The binder, a 67-residue minibinder with three helices, covered a surface of a DUF2787 domain-containing protein from Gammaproteobacteria where a helix lay alongside strands and loops, presenting nonpolar side chains among polar and charged ones. All structures and binding outcomes were computed predictions, not measurements.

The target sequence was: MTIPFAGDFALPVSQALMSILSQELVRSGMVLKGKSSLVFNFRGPDYGLVRGGFHPVEIRLLKRKDRWQFDYVTDFSYQGAEEMAELVKEIDFNFLSEEYYLIRYGQMGPESARELYTMWELNFVSYYQMGVFTVSVAA

The starting binder sequence was: GLTKEEKKLRRAIAVALASQSQDIDPKEKEALIDAILAHEDEENEELDARVEAFLDRDARRVRERRR

Each round edited the best design so far and was compared with it. In round 1, Lys8Ala/Ile13Val was predicted to be very harmful to binding. In the binder's first helix, Ala8 lost most of the lysine's packing against target Tyr105, while Val13 settled against target Leu116. This round alone could not apportion the loss, and the starting design was retained.

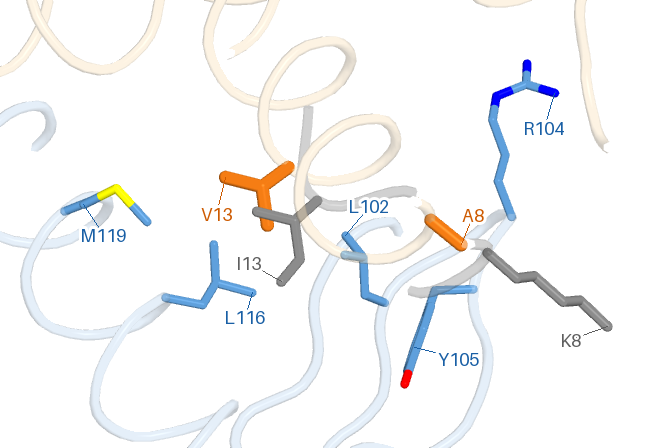
Lys8Ala/Ile13Val is shown with old side chains in gray, new ones in orange and target residues, including Leu102, Tyr105 and Leu116, in blue. Each close-up shows one of several predicted models, with close polar atoms joined by dashes; the text goes by what most predictions agree on, which may be fewer bonds.

In round 2, with Gln22Lys/Asp23Asn, predicted binding went down. In the loop after the first helix, Gln22 had hydrogen-bonded to target Gly52, Gly53 and Tyr127, whereas Lys22 only rested against target Phe54. Asn23 made no lasting contact. The lost hydrogen bonds offered a likely explanation, although neither edit was tested alone.

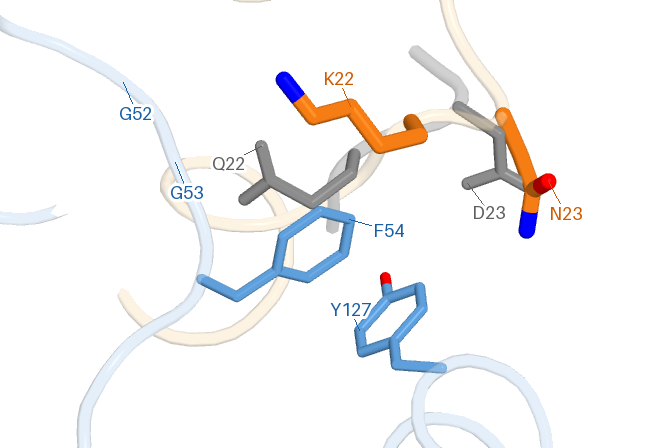
Gln22Lys/Asp23Asn is shown with target Gly52, Gly53, Phe54 and Tyr127.

Following Gln20Tyr/Glu40Asp in round 3, modelled binding was greatly reduced. At the end of the first helix, Gln20 had hydrogen-bonded to target Asn123 and the backbone of target Trp120. Tyrosine replaced these bonds with packing against target His55, Asp75, Asn123, Phe124 and Tyr127. In a binder loop, the shorter Asp40 lost the salt bridge to target Arg104.

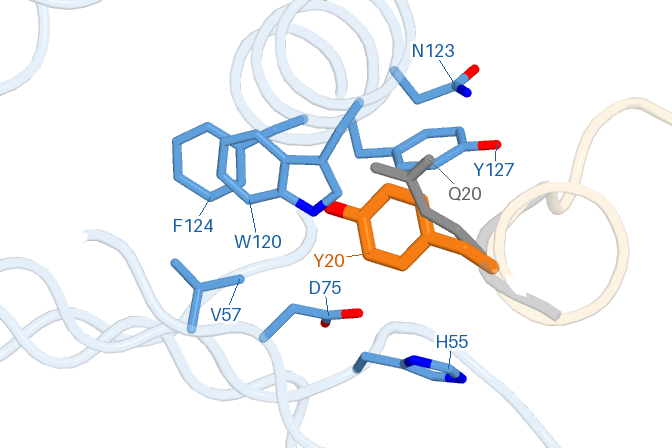
Gln20Tyr is shown with target His55, Asp75, Trp120, Asn123 and Tyr127.

In round 4, Lys29Gly was essentially inconsequential for predicted binding. This second-helix lysine had only grazed target Gly52, so its removal presumably cost the interface little. Contacts gained elsewhere brought no clear advantage, and the edit was not kept.

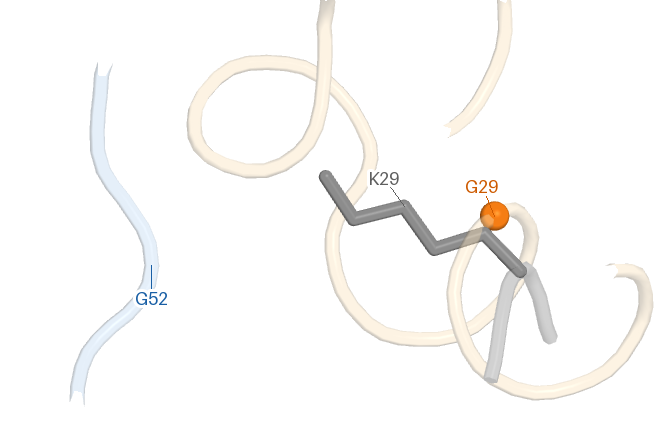
Lys29Gly is shown with target Gly52.

With Lys8Tyr in round 5, computed binding fell. Like alanine earlier, tyrosine scarcely met target Tyr105. The flexible hydrocarbon stem of lysine may have lain along that ring more readily than either a short or a rigid side chain.

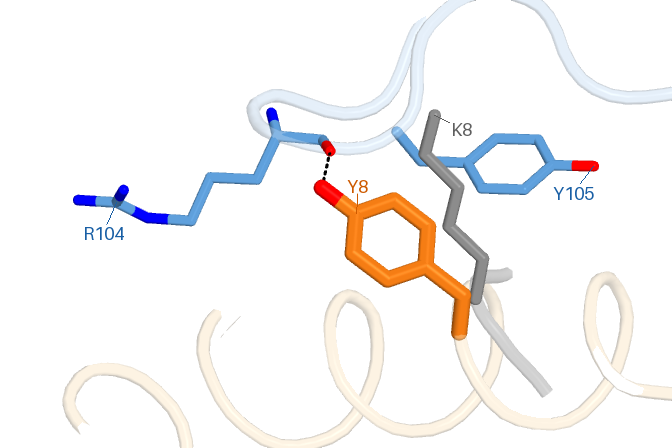
Lys8Tyr is shown with target Arg104 and Tyr105.

Following Gln20Tyr alone in round 6, predicted binding was sharply reduced. Tyrosine again traded the glutamine's hydrogen bonds for packing, and neighbouring binder Ser19 lost a hydrogen bond to target His55. A large loss therefore did not require Glu40Asp, and the site appeared to prefer a slender, hydrogen-bonding amide to a bulky ring.

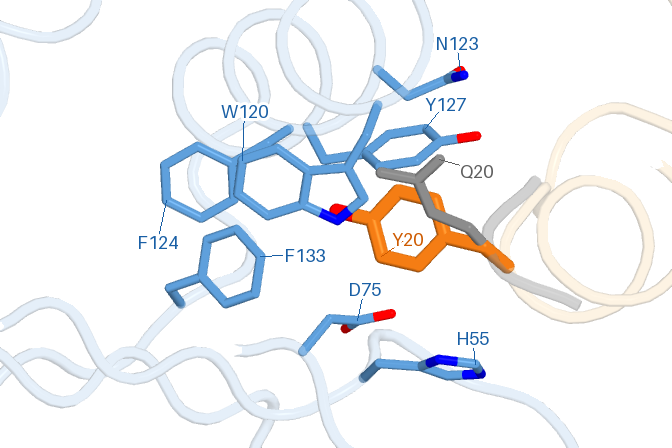
Gln20Tyr is shown with target His55, Trp120, Asn123, Phe124 and Tyr127.

In round 7, Leu9Val/Ala16Met was very harmful to modelled binding. The binder shifted, with position 9 leaving target Tyr105 and Met108 for Ser112 and Glu115, and Met16 reaching target Leu116, Met119 and Trp120. Binder Glu5 and Lys8 also lost hold of target Tyr105. The smaller residue at 9, the larger one at 16, or both may have unseated the first helix.

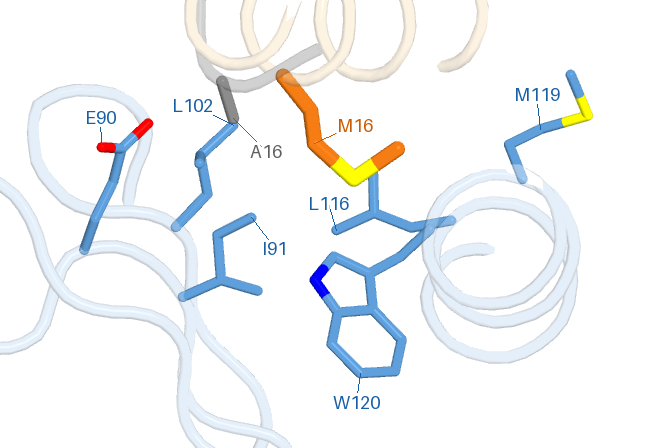
Ala16Met is shown with target Glu90, Ile91, Leu116, Met119 and Trp120.

With Ile13Val alone in round 8, predicted binding went down. Valine packed against target Leu116, which isoleucine had only brushed, so the contacts did not explain the decline. The loss was smaller than in round 1, suggesting that Lys8Ala had contributed there.

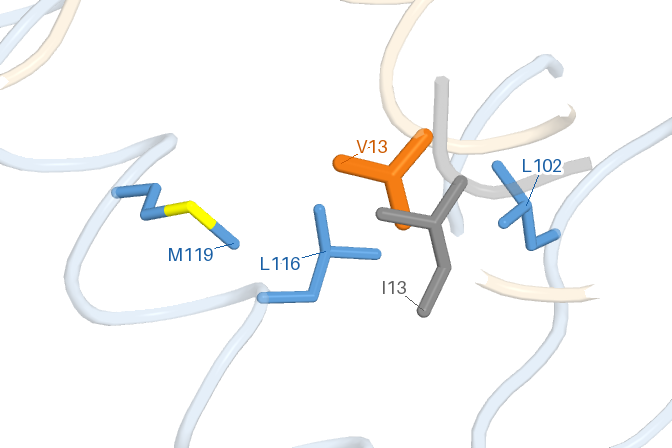
Ile13Val is shown with target Leu102, Leu116 and Met119.

Following Glu5Leu/Ile13Met in round 9, predicted binding was enhanced. Early in the first helix, Leu5 still lay against target Tyr105, though without the glutamate's hydrogen bond. Met13 packed against target Leu102, Glu115 and Leu116, and binder Leu17 and Val62 gained contact with target Trp120 and Thr118, respectively. The long, flexible methionine plausibly filled space that isoleucine and valine could not, but its contribution was not isolated. Both edits were carried forward.

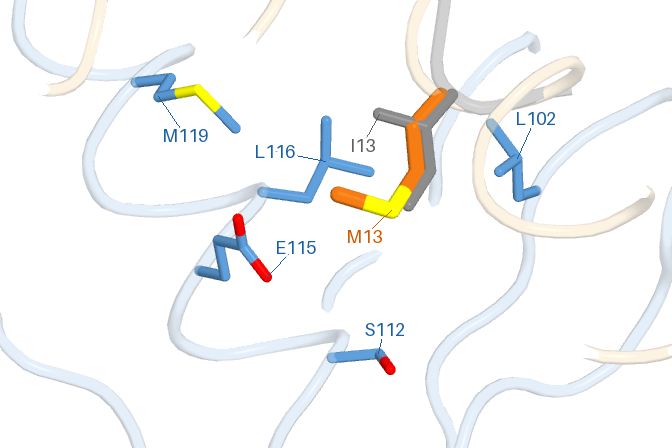
Ile13Met is shown with target Leu102, Glu115 and Leu116.

In round 10, Arg10Tyr was harmful to computed binding. The first-helix arginine had formed a salt bridge with target Glu115, which tyrosine hardly reached. Loss of this charge pairing was the probable cause.

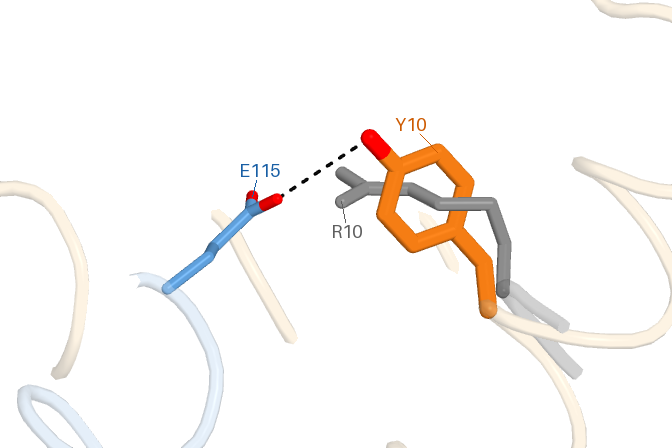
Arg10Tyr is shown with target Glu115.

With Asp58Met in round 11, predicted binding went up. Old and new residues alike lay against target Met119 from the third helix, so no new partner accounted for the gain. A nonpolar side chain probably suited that methionine better than a carboxylate, which is costly to shield from water. The edit joined the best design so far.

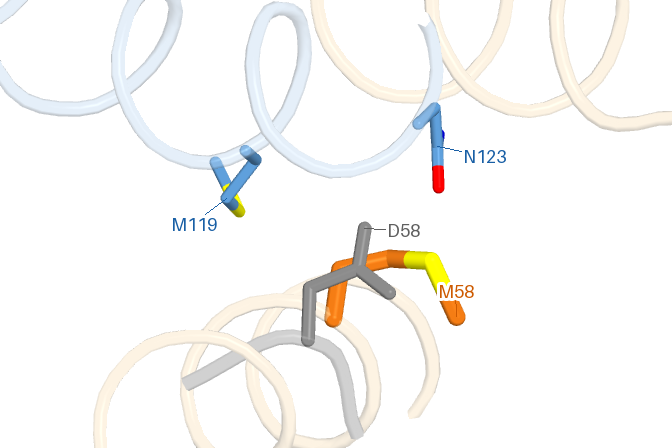
Asp58Met is shown with target Met119 and Asn123.

Following Ala12Glu/Asp23Ile in round 12, modelled binding was reduced. Glu12, in the first helix, added a salt bridge to target Arg104. In the loop, however, Ile23 lost the hydrogen bond that aspartate by then made to target Tyr127, and binder Ser21 and Gln22 lost theirs to target Asn123 and Gly53. Loosening of the loop may have outweighed the new charge pair, although the edits were not separated.

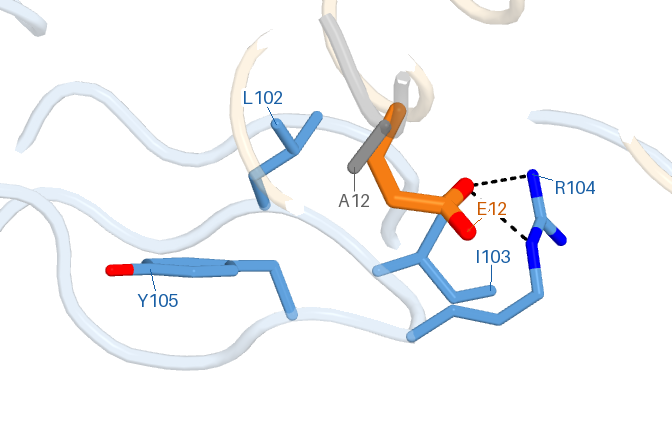
Ala12Glu is shown with target Leu102, Arg104 and Tyr105.

In round 13, Ser19Pro/Glu30Leu was predicted to be severely harmful to binding. The binder adopted a different pose, without the hydrogen bonds from Ser19 to target His55, and position 30 moved from target Arg51 to Gln79 and Arg104. Proline may have distorted the end of the first helix, though a role for Leu30 could not be excluded.

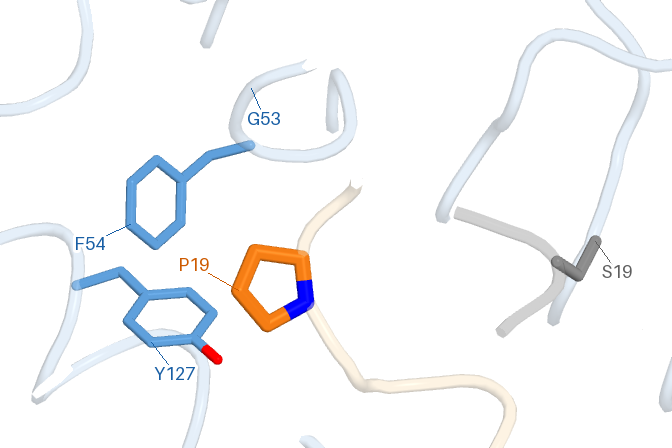
Ser19Pro is shown with target Gly53, Phe54 and Tyr127, with the old binder laid onto the new pose.

With Glu30Asp in round 14, computed binding stayed about level. Either acid, placed on the second helix, only skimmed target Arg51, so shortening the side chain seemed to forfeit little. The edit was not kept.

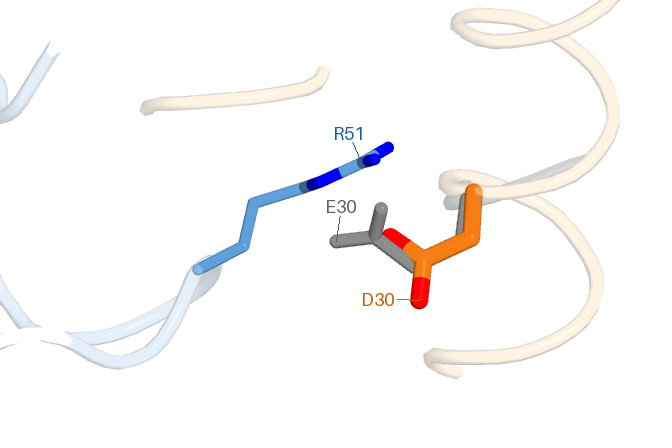
Glu30Asp is shown with target Arg51.

Following Glu30Tyr/Val62Leu in round 15, predicted binding was essentially unaltered. Tyr30 lay against target Arg51 and hydrogen-bonded to the backbone of target Gly52, while third-helix Leu62 kept the valine's contacts with target Thr118, Met119 and Leu122. The added contacts gave no evident benefit, and neither edit was retained.

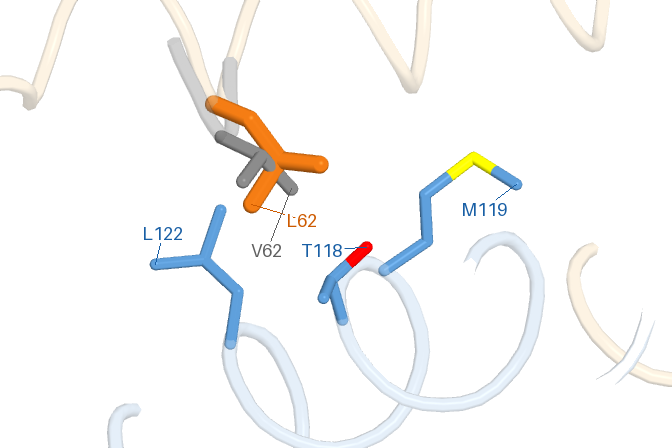
Val62Leu is shown with target Thr118, Met119 and Leu122.

In round 16, Val15Trp was of little consequence for modelled binding. From the first helix, tryptophan kept the contact with target Arg104 and extended to target Glu90 and Ile103. The site apparently had room for the ring without rewarding it, and valine stayed.

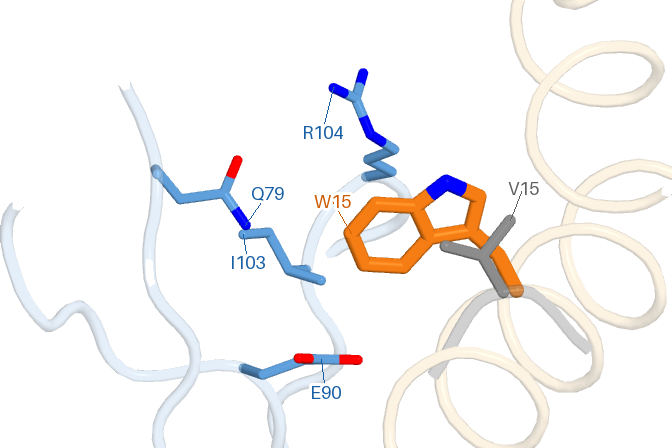
Val15Trp is shown with target Glu90, Ile103 and Arg104.

With Arg65Phe in round 17, predicted binding held roughly steady. Either side chain packed from the third helix against target Leu122, suggesting that the arginine's hydrocarbon stem served about as well as a ring. Arginine was retained.

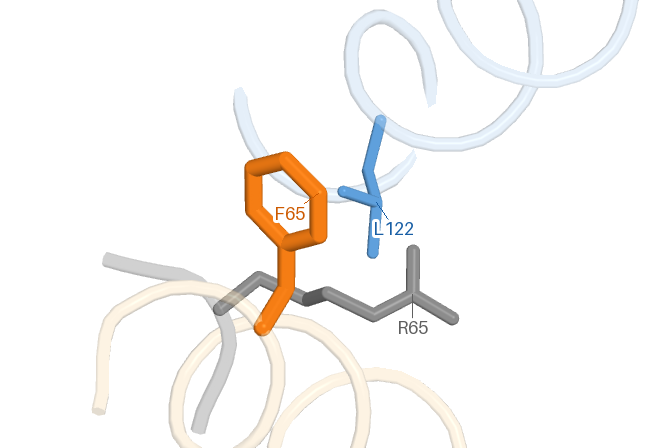
Arg65Phe is shown with target Leu122.

Following Ser19Lys/Ser21Phe in round 18, computed binding was largely unaltered. Lys19 preserved the backbone hydrogen bond to target His55, bonded to target Ser77 and Tyr78, and formed a salt bridge with target Glu90. In the loop, Phe21 gave up the serine's hydrogen bond to target Asn123, and binder Asp23 lost its own to target Tyr127. Gains and losses may have cancelled, and the pair was not kept.

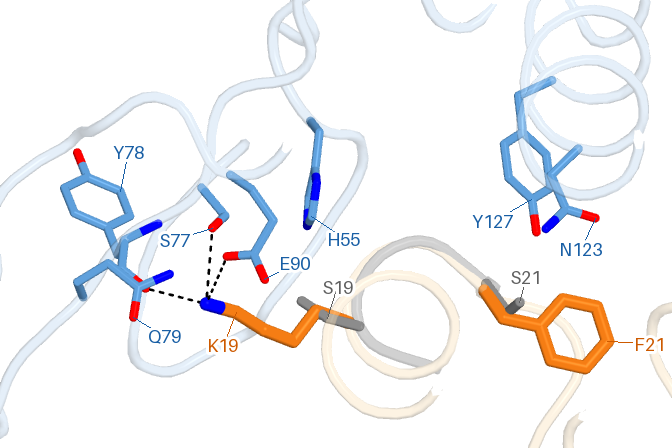
Ser19Lys/Ser21Phe is shown with target His55, Ser77, Glu90, Asn123 and Tyr127.

The best design overall carried Glu5Leu/Ile13Met/Asp58Met and was predicted to bind far better than the start. Its sequence was: GLTKLEKKLRRAMAVALASQSQDIDPKEKEALIDAILAHEDEENEELDARVEAFLDRMARRVRERRR

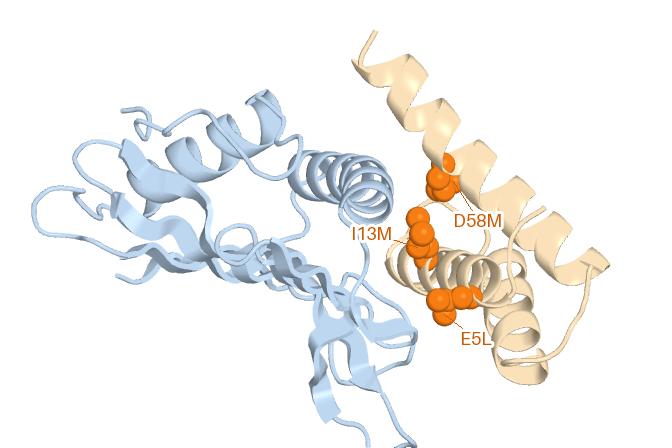
The final complex is shown with the target in pale blue, the binder in pale orange and the Glu5Leu/Ile13Met/Asp58Met side chains as orange spheres.

Against this target, the predictions favored a first helix with closely fitted, mostly nonpolar side chains: Leu5, Lys8 and Leu9 around target Tyr105, Met13 on target Leu102 and Leu116, and Leu17 on target Leu116, Met119 and Trp120. Nonpolar Met58 and valine or leucine at 62 extended this cover over target Met119. The favored polar contacts were a positive residue at 10 facing target Glu115, glutamine at 20 bonding to target Trp120 and Asn123, a backbone bond from 19 to target His55, and a hydrogen-bonding loop at 21 to 23 along target Gly53, Asn123 and Tyr127.

The predictions disfavored tyrosine at binder positions 8, 10 and 20, and valine at 13. On the less certain evidence of paired edits, they also argued against proline at 19, shrinking 9 while enlarging 16, and removing the hydrogen bonds of 22 and 23. Added bulk at 15, tyrosine at 30 and phenylalanine at 65 were tolerated without predicted gain, suggesting that matching the chemistry of the surface mattered more than simply touching more of it.